# Mutating a minibinder against an FR47-like protein

The target is an FR47-like protein from Bacillaceae.

Target sequence: MYIVKANVNDAKALAHVHVDSWRETYEGIMPKEVLDKKSYEQREGLWRKILQEQQSHVYVAKTVAGKIIGFADGGKERTGSYEYEGELYAIYILKEYQRNQLGKRLLKAVAADLYKNGYQSMLVWVVANNPSKYFYEAVQGSFIDEKNIEELHVKEIAYGWKDIKILLI

Starting minibinder: MSPWDKFIEAMQEAKSREEVVEALRRLLRELGLSEEDAEEVVRLFRKHLPNLASYALAGGGDDIFFHYRVRREIRRIIRQVRRRR

Here is the predicted structure of the unmutated complex.
Amino acid sequence: MYIVKANVNDAKALAHVHVDSWRETYEGIMPKEVLDKKSYEQREGLWRKILQEQQSHVYVAKTVAGKIIGFADGGKERTGSYEYEGELYAIYILKEYQRNQLGKRLLKAVAADLYKNGYQSMLVWVVANNPSKYFYEAVQGSFIDEKNIEELHVKEIAYGWKDIKILLI
Amino acid sequence: MSPWDKFIEAMQEAKSREEVVEALRRLLRELGLSEEDAEEVVRLFRKHLPNLASYALAGGGDDIFFHYRVRREIRRIIRQVRRRR
Repeated sequence: MYIVKANVNDAKALAHVHVDSWRETYEGIMPKEVLDKKSYEQREGLWRKILQEQQSHVYVAKTVAGKIIGFADGGKERTGSYEYEGELYAIYILKEYQRNQLGKRLLKAVAADLYKNGYQSMLVWVVANNPSKYFYEAVQGSFIDEKNIEELHVKEIAYGWKDIKILLI
Repeated sequence: MSPWDKFIEAMQEAKSREEVVEALRRLLRELGLSEEDAEEVVRLFRKHLPNLASYALAGGGDDIFFHYRVRREIRRIIRQVRRRR
């Protein structure tokens, strides 16, 4: 498996991985109505715009056959409310491919690109009931904050790296 | 469709910062805020979440949580404005 920067031709595959991974990740954690509202078509349109306009830093994980099975997306921290310059917006890997340190490799690719572009820190938000929170702790993420999303009946936790270079080791 | 859902859709379709702010004003009217309170919410929204308005123009990025985080921050600001004396 290998990791490369996404381009606009990846938009359809990104949409499918995104929707499928979302449903797999949050089944039993979020209301079914929320999960069922995701649309491949709508998501493809959003990814095409992001990639055409280079709105963020997007990396894909591909099999040797060229199948996209995971991605990570990051950019400028969106709220301006934290002492962190960058943000990991999303990271998803299809469940059957969640092996071989792919999560860490995707995270490293985004972090390296953010660092190259002048970001010295990064944060991420994760749902507390998502086992992926332990992944961020394992790569030395420090707790920043937690907040409720009342509509979804979940708590989210922010982890951060004040020195983004720790992710590049 | 709730006023919040209408706002999120309008934010995703906006082509300028002014359109995001106008969508917010419509939300605040539907929630029953006075014009004075609505403009104070708008002022605080611009002050505390400057990147949010710019990012909304880019199509909202990836995460469904982002839309719910926006709702949460706007609710917090509304509560702040309503408690001032």

Every structure and binding effect described here is predicted by computation, not measured.

## Round 1: Arg69→Asp

Q: What does Arg69→Asp, in the binder's fifth helix, do to the starting design?

A: It is predicted to be damaging, so the starting design remains the working design. Arginine lies against target Trp125 and forms a salt bridge with Glu156, despite the like charge of nearby Arg78. The mutant cannot be placed confidently on the target. A short acid plausibly loses that packing and repels Glu156.

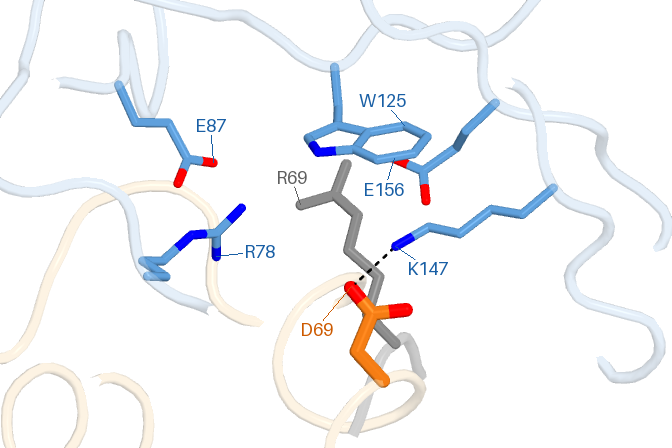
Arg69→Asp near target Arg78, Trp125 and Glu156, with the old side chain gray, the new one orange and target residues blue. Dashes in these pictures mark polar contacts in a single prediction; the discussion ignores those that don't recur across predictions.

## Round 2: Ser2→Asp, Leu49→Thr, Phe65→Leu

Q: How do the loop mutations Ser2→Asp and Leu49→Thr fare with Phe65→Leu in helix 5?

A: The calculation favors the set, which becomes the working design. Position 2 has no lasting target contact either way, and Thr49 only grazes target Thr79, where leucine packs. Leu65 keeps target Met30 and Val127 but gives up phenylalanine's contacts with Trp22, Tyr26, Ile149 and Leu152. These losses do not explain the gain, and no single mutation can be credited.

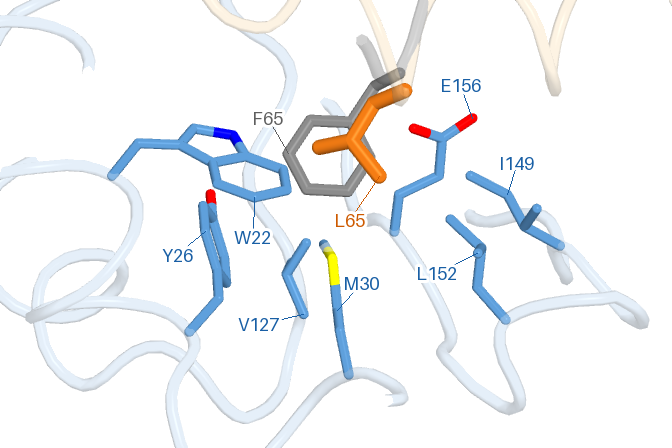
Phe65→Leu among target Trp22, Tyr26, Met30, Val127, Ile149 and Leu152.

## Round 3: Leu57→Phe

Q: What follows from Leu57→Phe in helix 4?

A: It is predicted to be tolerated, with no clear gain, and is not kept. Both side chains merely brush target Lys49 and Gln55, so the ring seems to find little to rest on.

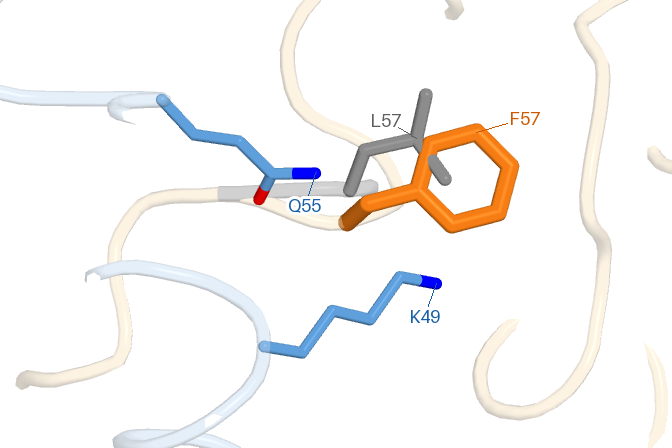
Leu57→Phe beside target Lys49 and Gln55.

## Round 4: Asn51→Asp

Q: How does Asn51→Asp in helix 4 affect the prediction?

A: The mutant is predicted to bind worse and is dropped. Asparagine nestles against target Lys76, Arg78 and Thr79 and hydrogen-bonds to the backbone of Glu77, whereas aspartate holds no consistent contact. The amide probably matters because it can donate a hydrogen bond to a backbone carbonyl, which a carboxylate cannot.

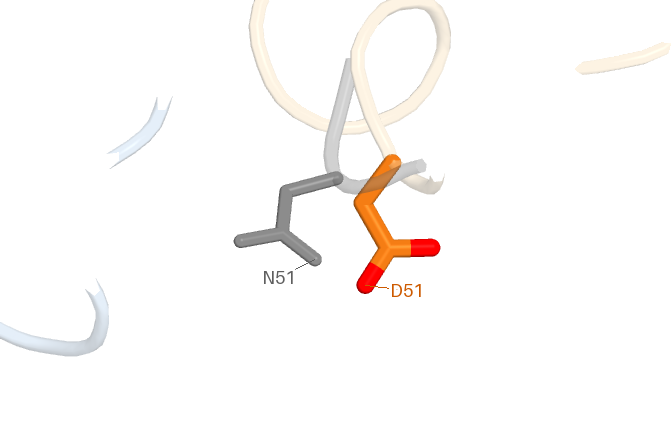
Asn51→Asp, with the old binder overlaid on the new pose and no target residue near enough to draw.

## Round 5: Asp62→Pro

Q: What happens with Asp62→Pro, in the loop before helix 5?

A: The calculation is about indifferent, and Asp62 stays. Aspartate touches and hydrogen-bonds to target Tyr92. Proline instead meets Trp47, Asp73 and Tyr89, with a backbone hydrogen bond to His18. Binder Asp63 also switches its salt bridge from target Arg43 to Arg78, suggesting a loop with several comparable arrangements.

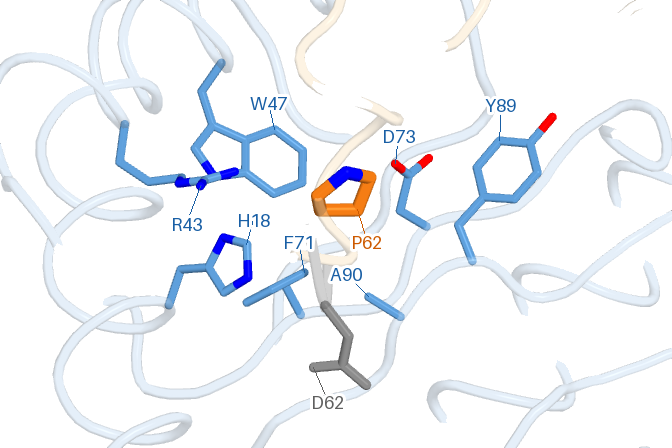
Asp62→Pro near target His18, Trp47, Asp73 and Tyr89, with the old binder overlaid on the new pose.

## Round 6: Arg72→His

Q: How does Arg72→His in helix 5 fare?

A: It is predicted to be advantageous and joins the working design. Histidine preserves the contact with target Lys147 and the hydrogen bond to Asn148's backbone. It loses the salt bridge to Glu156 but adds packing against Ile149. A compact ring may fit this strand better, and avoids putting a full positive charge beside the lysine.

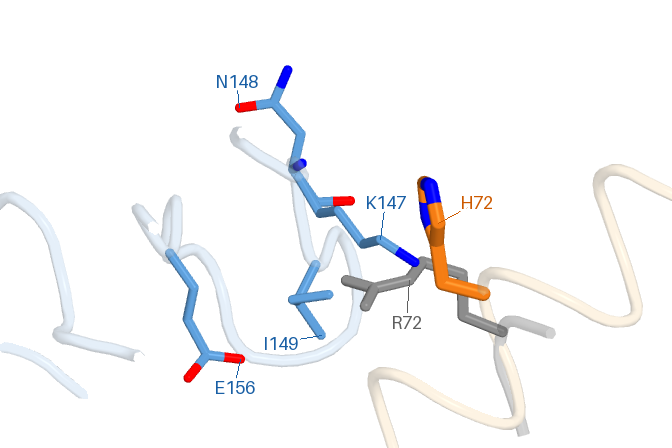
Arg72→His beside target Lys147, Asn148, Ile149 and Glu156.

## Round 7: Phe66→Leu

Q: What is the effect of Phe66→Leu in helix 5?

A: It is strongly disfavored by the calculation, so Phe66 stays. Phenylalanine rests on target Arg78 and Thr79, while leucine reaches only Arg78, and binder His72 loses touch with target Ile149. An aromatic face can stack on arginine's flat, charged group, which may be what leucine lacks.

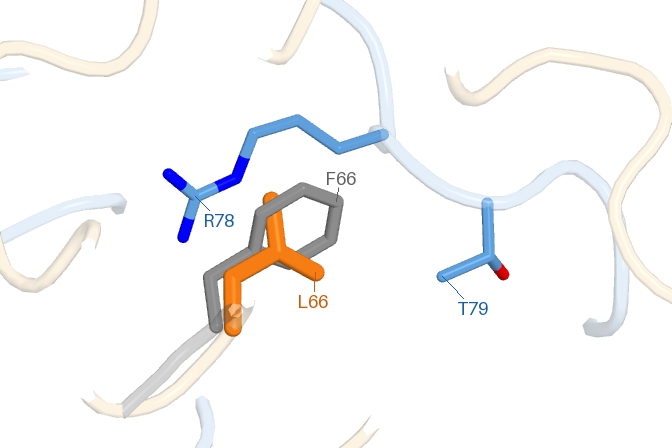
Phe66→Leu beside target Arg78 and Thr79.

## Round 8: Gly61→Arg

Q: What comes of Gly61→Arg, in the loop before helix 5?

A: Predicted binding is about unchanged, and the mutation is not kept. Glycine's backbone hydrogen bond to target His18 gives way to a salt bridge with Asp73 and packing on Tyr89. However, arginine sits near the positive target Arg78, and neighboring binder residues lose contacts with target Tyr92 and Lys38. Gains and losses appear to cancel.

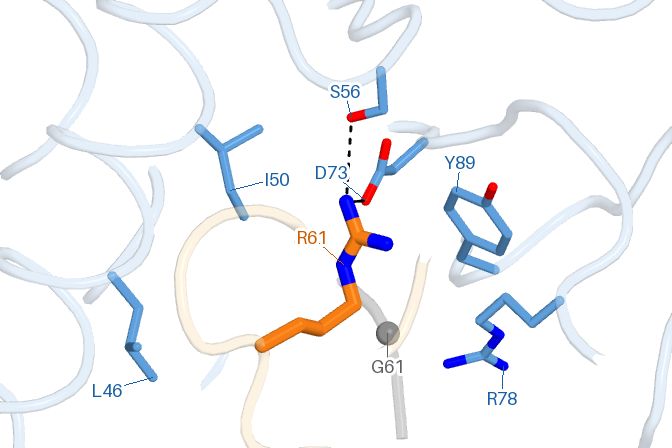
Gly61→Arg near target Asp73, Arg78 and Tyr89, with the old binder overlaid on the new pose.

## Round 9: Glu73→Asp

Q: What does Glu73→Asp in the binder's helix 5 do?

A: This design is predicted to bind better and becomes the working design. Either acid pairs with target Lys147, and binder Ile64 now also touches target Lys37. The shorter side chain might form its salt bridge with less loss of flexibility, but the contacts do not settle the cause.

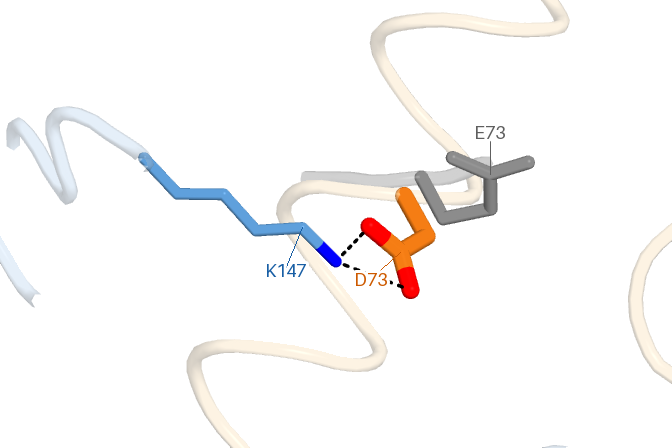
Glu73→Asp beside target Lys147.

## Round 10: Gly61→Arg

Q: How does Gly61→Arg fare now that the binder carries Asp73?

A: It is predicted to be neutral and is set aside. Arginine pairs with the target's Asp73, lies against Ile50 and Tyr89, and hydrogen-bonds to Ser56 and, through its backbone, Arg43. Glycine's backbone bonds to target His18 and Asp73 disappear, and binder Asp62 trades target Tyr92 for Lys38 and Arg43. The loop again seems to exchange contacts without profit.

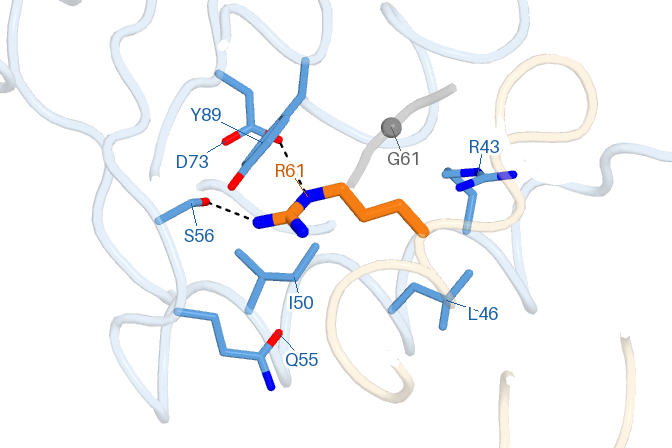
Gly61→Arg near target Arg43, Ile50, Ser56, Asp73 and Tyr89, with the old binder overlaid on the new pose.

## Round 11: Asn51→Ser, Asp63→Phe, Arg69→Lys

Q: What results from combining Asn51→Ser, Asp63→Phe and Arg69→Lys?

A: The trio is predicted to be severely damaging and is discarded. No reliable bound arrangement emerges. In the working design, Asn51 grips the target's Glu77–Gly80 loop, Asp63 pairs with target Lys38 and Arg43, and Arg69 bridges target Glu87 and Glu156. Serine is shorter, phenylalanine is uncharged, and lysine lacks arginine's forked tip, so any of them could contribute.

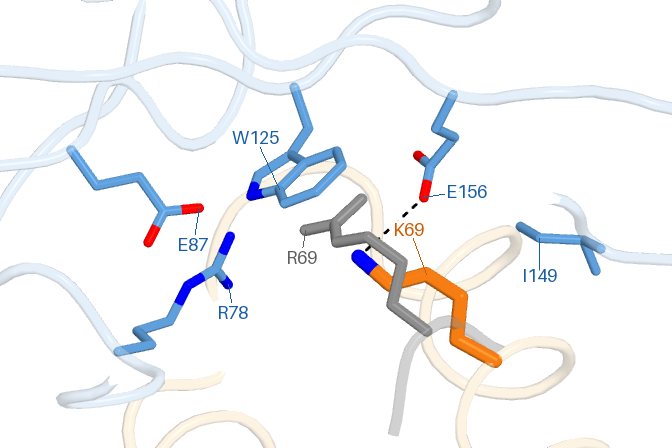
Arg69→Lys near target Arg78, Glu87, Trp125 and Glu156.

## Round 12: Asp62→His, Asp63→Glu, Arg71→Glu

Q: How do Asp62→His and Asp63→Glu in the loop fare with Arg71→Glu in helix 5?

A: The calculation strongly disfavors them, and none is kept. His62 leaves target Tyr92 for Ile50, Ser56, Asp73 and Tyr89. Glu63 exchanges target Lys38 and Arg43 for Arg78, but approaches the acidic Glu87 and Glu156. At position 71, a salt bridge with target Glu151 becomes a like-charge encounter. Repulsion is a plausible cause, though no mutation is isolated.

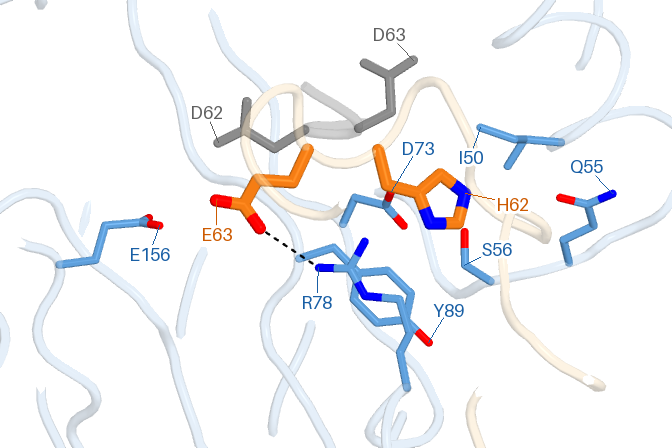
Asp62→His and Asp63→Glu near target Ile50, Ser56, Asp73, Arg78, Tyr89 and Glu156.

## Round 13: Gly59→Leu, Tyr68→Val, Arg71→Glu

Q: What happens when Gly59→Leu in the loop accompanies Tyr68→Val and Arg71→Glu in helix 5?

A: The design is predicted to bind far worse and is dropped. Leu59 only skims target Leu46 and Ile50. Val68 retains target Ile149 and Leu152 but loses tyrosine's contact with Glu151 and hydrogen bond to Lys37. Glu71 again faces target Glu151, which makes it a suspect, although the smaller side chain at 68 could also be costly.

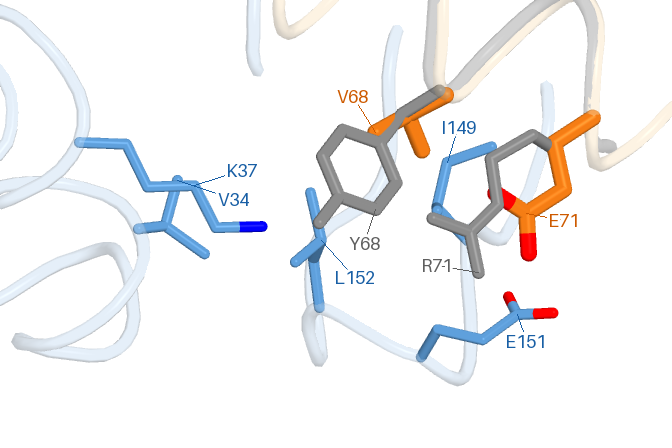
Tyr68→Val and Arg71→Glu near target Lys37, Ile149, Glu151 and Leu152.

## Round 14: Ser54→Glu, Gly61→Arg

Q: What does Ser54→Glu in helix 4 do together with Gly61→Arg?

A: The pair is favored by the calculation, and both enter the working design. Serine has no regular partner, whereas Glu54 forms a salt bridge with target Lys76. Arg61 engages target Ile50, Ser56, Asp73 and Tyr89, and binder Asp62 moves from target Tyr92 to Arg43. Since Gly61→Arg alone is neutral in round 10, Glu54 seems to tip the balance, though it may need Arg61 to do so.

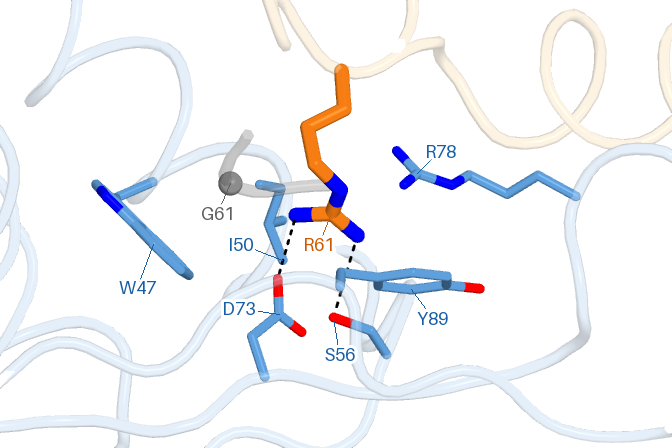
Gly61→Arg near target Ile50, Ser56, Asp73, Arg78 and Tyr89, with the old binder overlaid on the new pose.

## Round 15: Phe66→Leu

Q: How does Phe66→Leu fare with Glu54 and Arg61 in place?

A: It is predicted to be damaging, though less so than in round 7, and is not kept. Both side chains touch target Arg78, but with leucine, binder Arg69 loses its salt bridge to target Glu87 and picks up Lys147. The ring may both suit Arg78 and help position its neighbors.

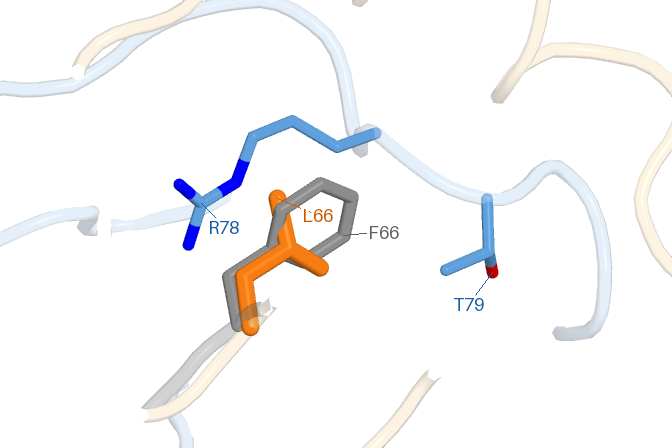
Phe66→Leu next to target Arg78 and Thr79.

## Round 16: Arg69→Met

Q: What is the effect of Arg69→Met in helix 5?

A: The mutant is predicted to bind much worse, so Arg69 stays. Methionine preserves the packing on target Trp125 and Glu156 but cannot form salt bridges with Glu87 and Glu156. Binder Asp63 also loses its pairing with target Arg78. Arginine's charged tip thus appears to be worth more than any repulsion from Arg78 costs.

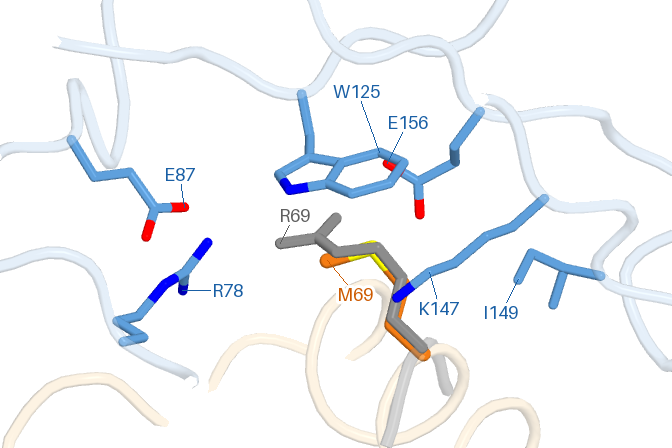
Arg69→Met near target Arg78, Glu87, Trp125 and Glu156.

## Round 17: Gln12→Glu, Arg17→Pro, Tyr68→Met

Q: What follows from Gln12→Glu in helix 1, Arg17→Pro in helix 2 and Tyr68→Met in helix 5?

A: The set is predicted to be tolerated without clear benefit, and the working design stands. Positions 12 and 17 have no stable target contacts before or after. Methionine covers target Ile149, Glu151 and Leu152 as tyrosine does, suggesting that a long nonpolar side chain can serve here. Binder Glu54 loses its salt bridge with target Lys76, so that pairing may not be essential.

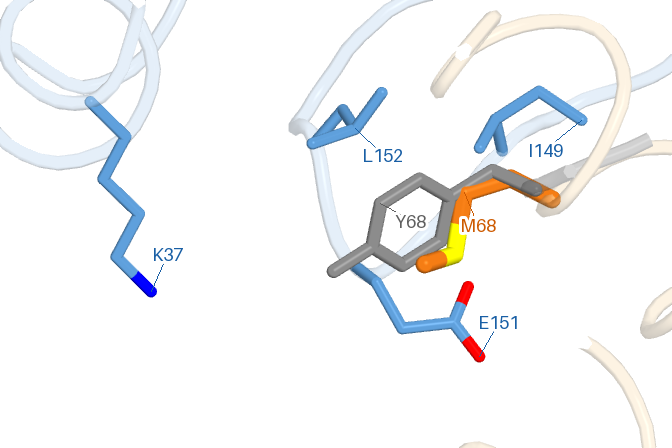
Tyr68→Met near target Lys37, Ile149, Glu151 and Leu152.

## What the target wants from a binder

The best design comes from round 14 and carries Ser2→Asp, Leu49→Thr, Ser54→Glu, Gly61→Arg, Phe65→Leu, Arg72→His and Glu73→Asp. It is predicted to bind far better than the starting design, with a confidently modelled interface.

Final minibinder: MDPWDKFIEAMQEAKSREEVVEALRRLLRELGLSEEDAEEVVRLFRKHTPNLAEYALAGGRDDILFHYRVRHDIRRIIRQVRRRR

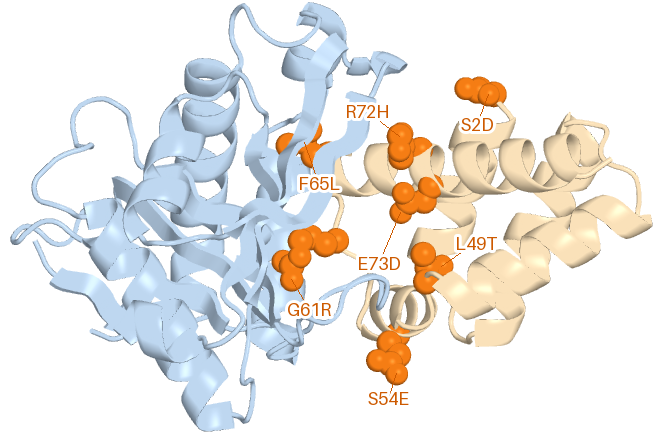
The whole final complex, with the target pale blue, the binder pale orange and side chains that differ from the start as orange spheres.

The predictions favor a binder that holds the target's Glu77–Gly80 loop through Asn51's amide, backbone hydrogen bonds from positions 51 and 52, and an aromatic ring at 66 against target Arg78. They also favor arginine at 69, lying on target Trp125 and pairing with Glu87 and Glu156.

Along the rest of helix 5, the preferred design places nonpolar Ile64 and Leu65 against target Trp22 and its neighbors, and a sizeable side chain at 68 over target Ile149 and Leu152. The calculation prefers histidine at 72 and aspartate at 73 beside target Lys147, and the design keeps Arg71 and Arg75 near target Glu151. Glu54 and Arg61, facing target Lys76 and Asp73, are favored as a pair, while positions 57 and 62 allow some variation.

The predictions argue against aspartate at 51, leucine at 66, and aspartate or methionine at 69. An acid at 71 also looks worth avoiding, although that evidence comes only from combined mutations.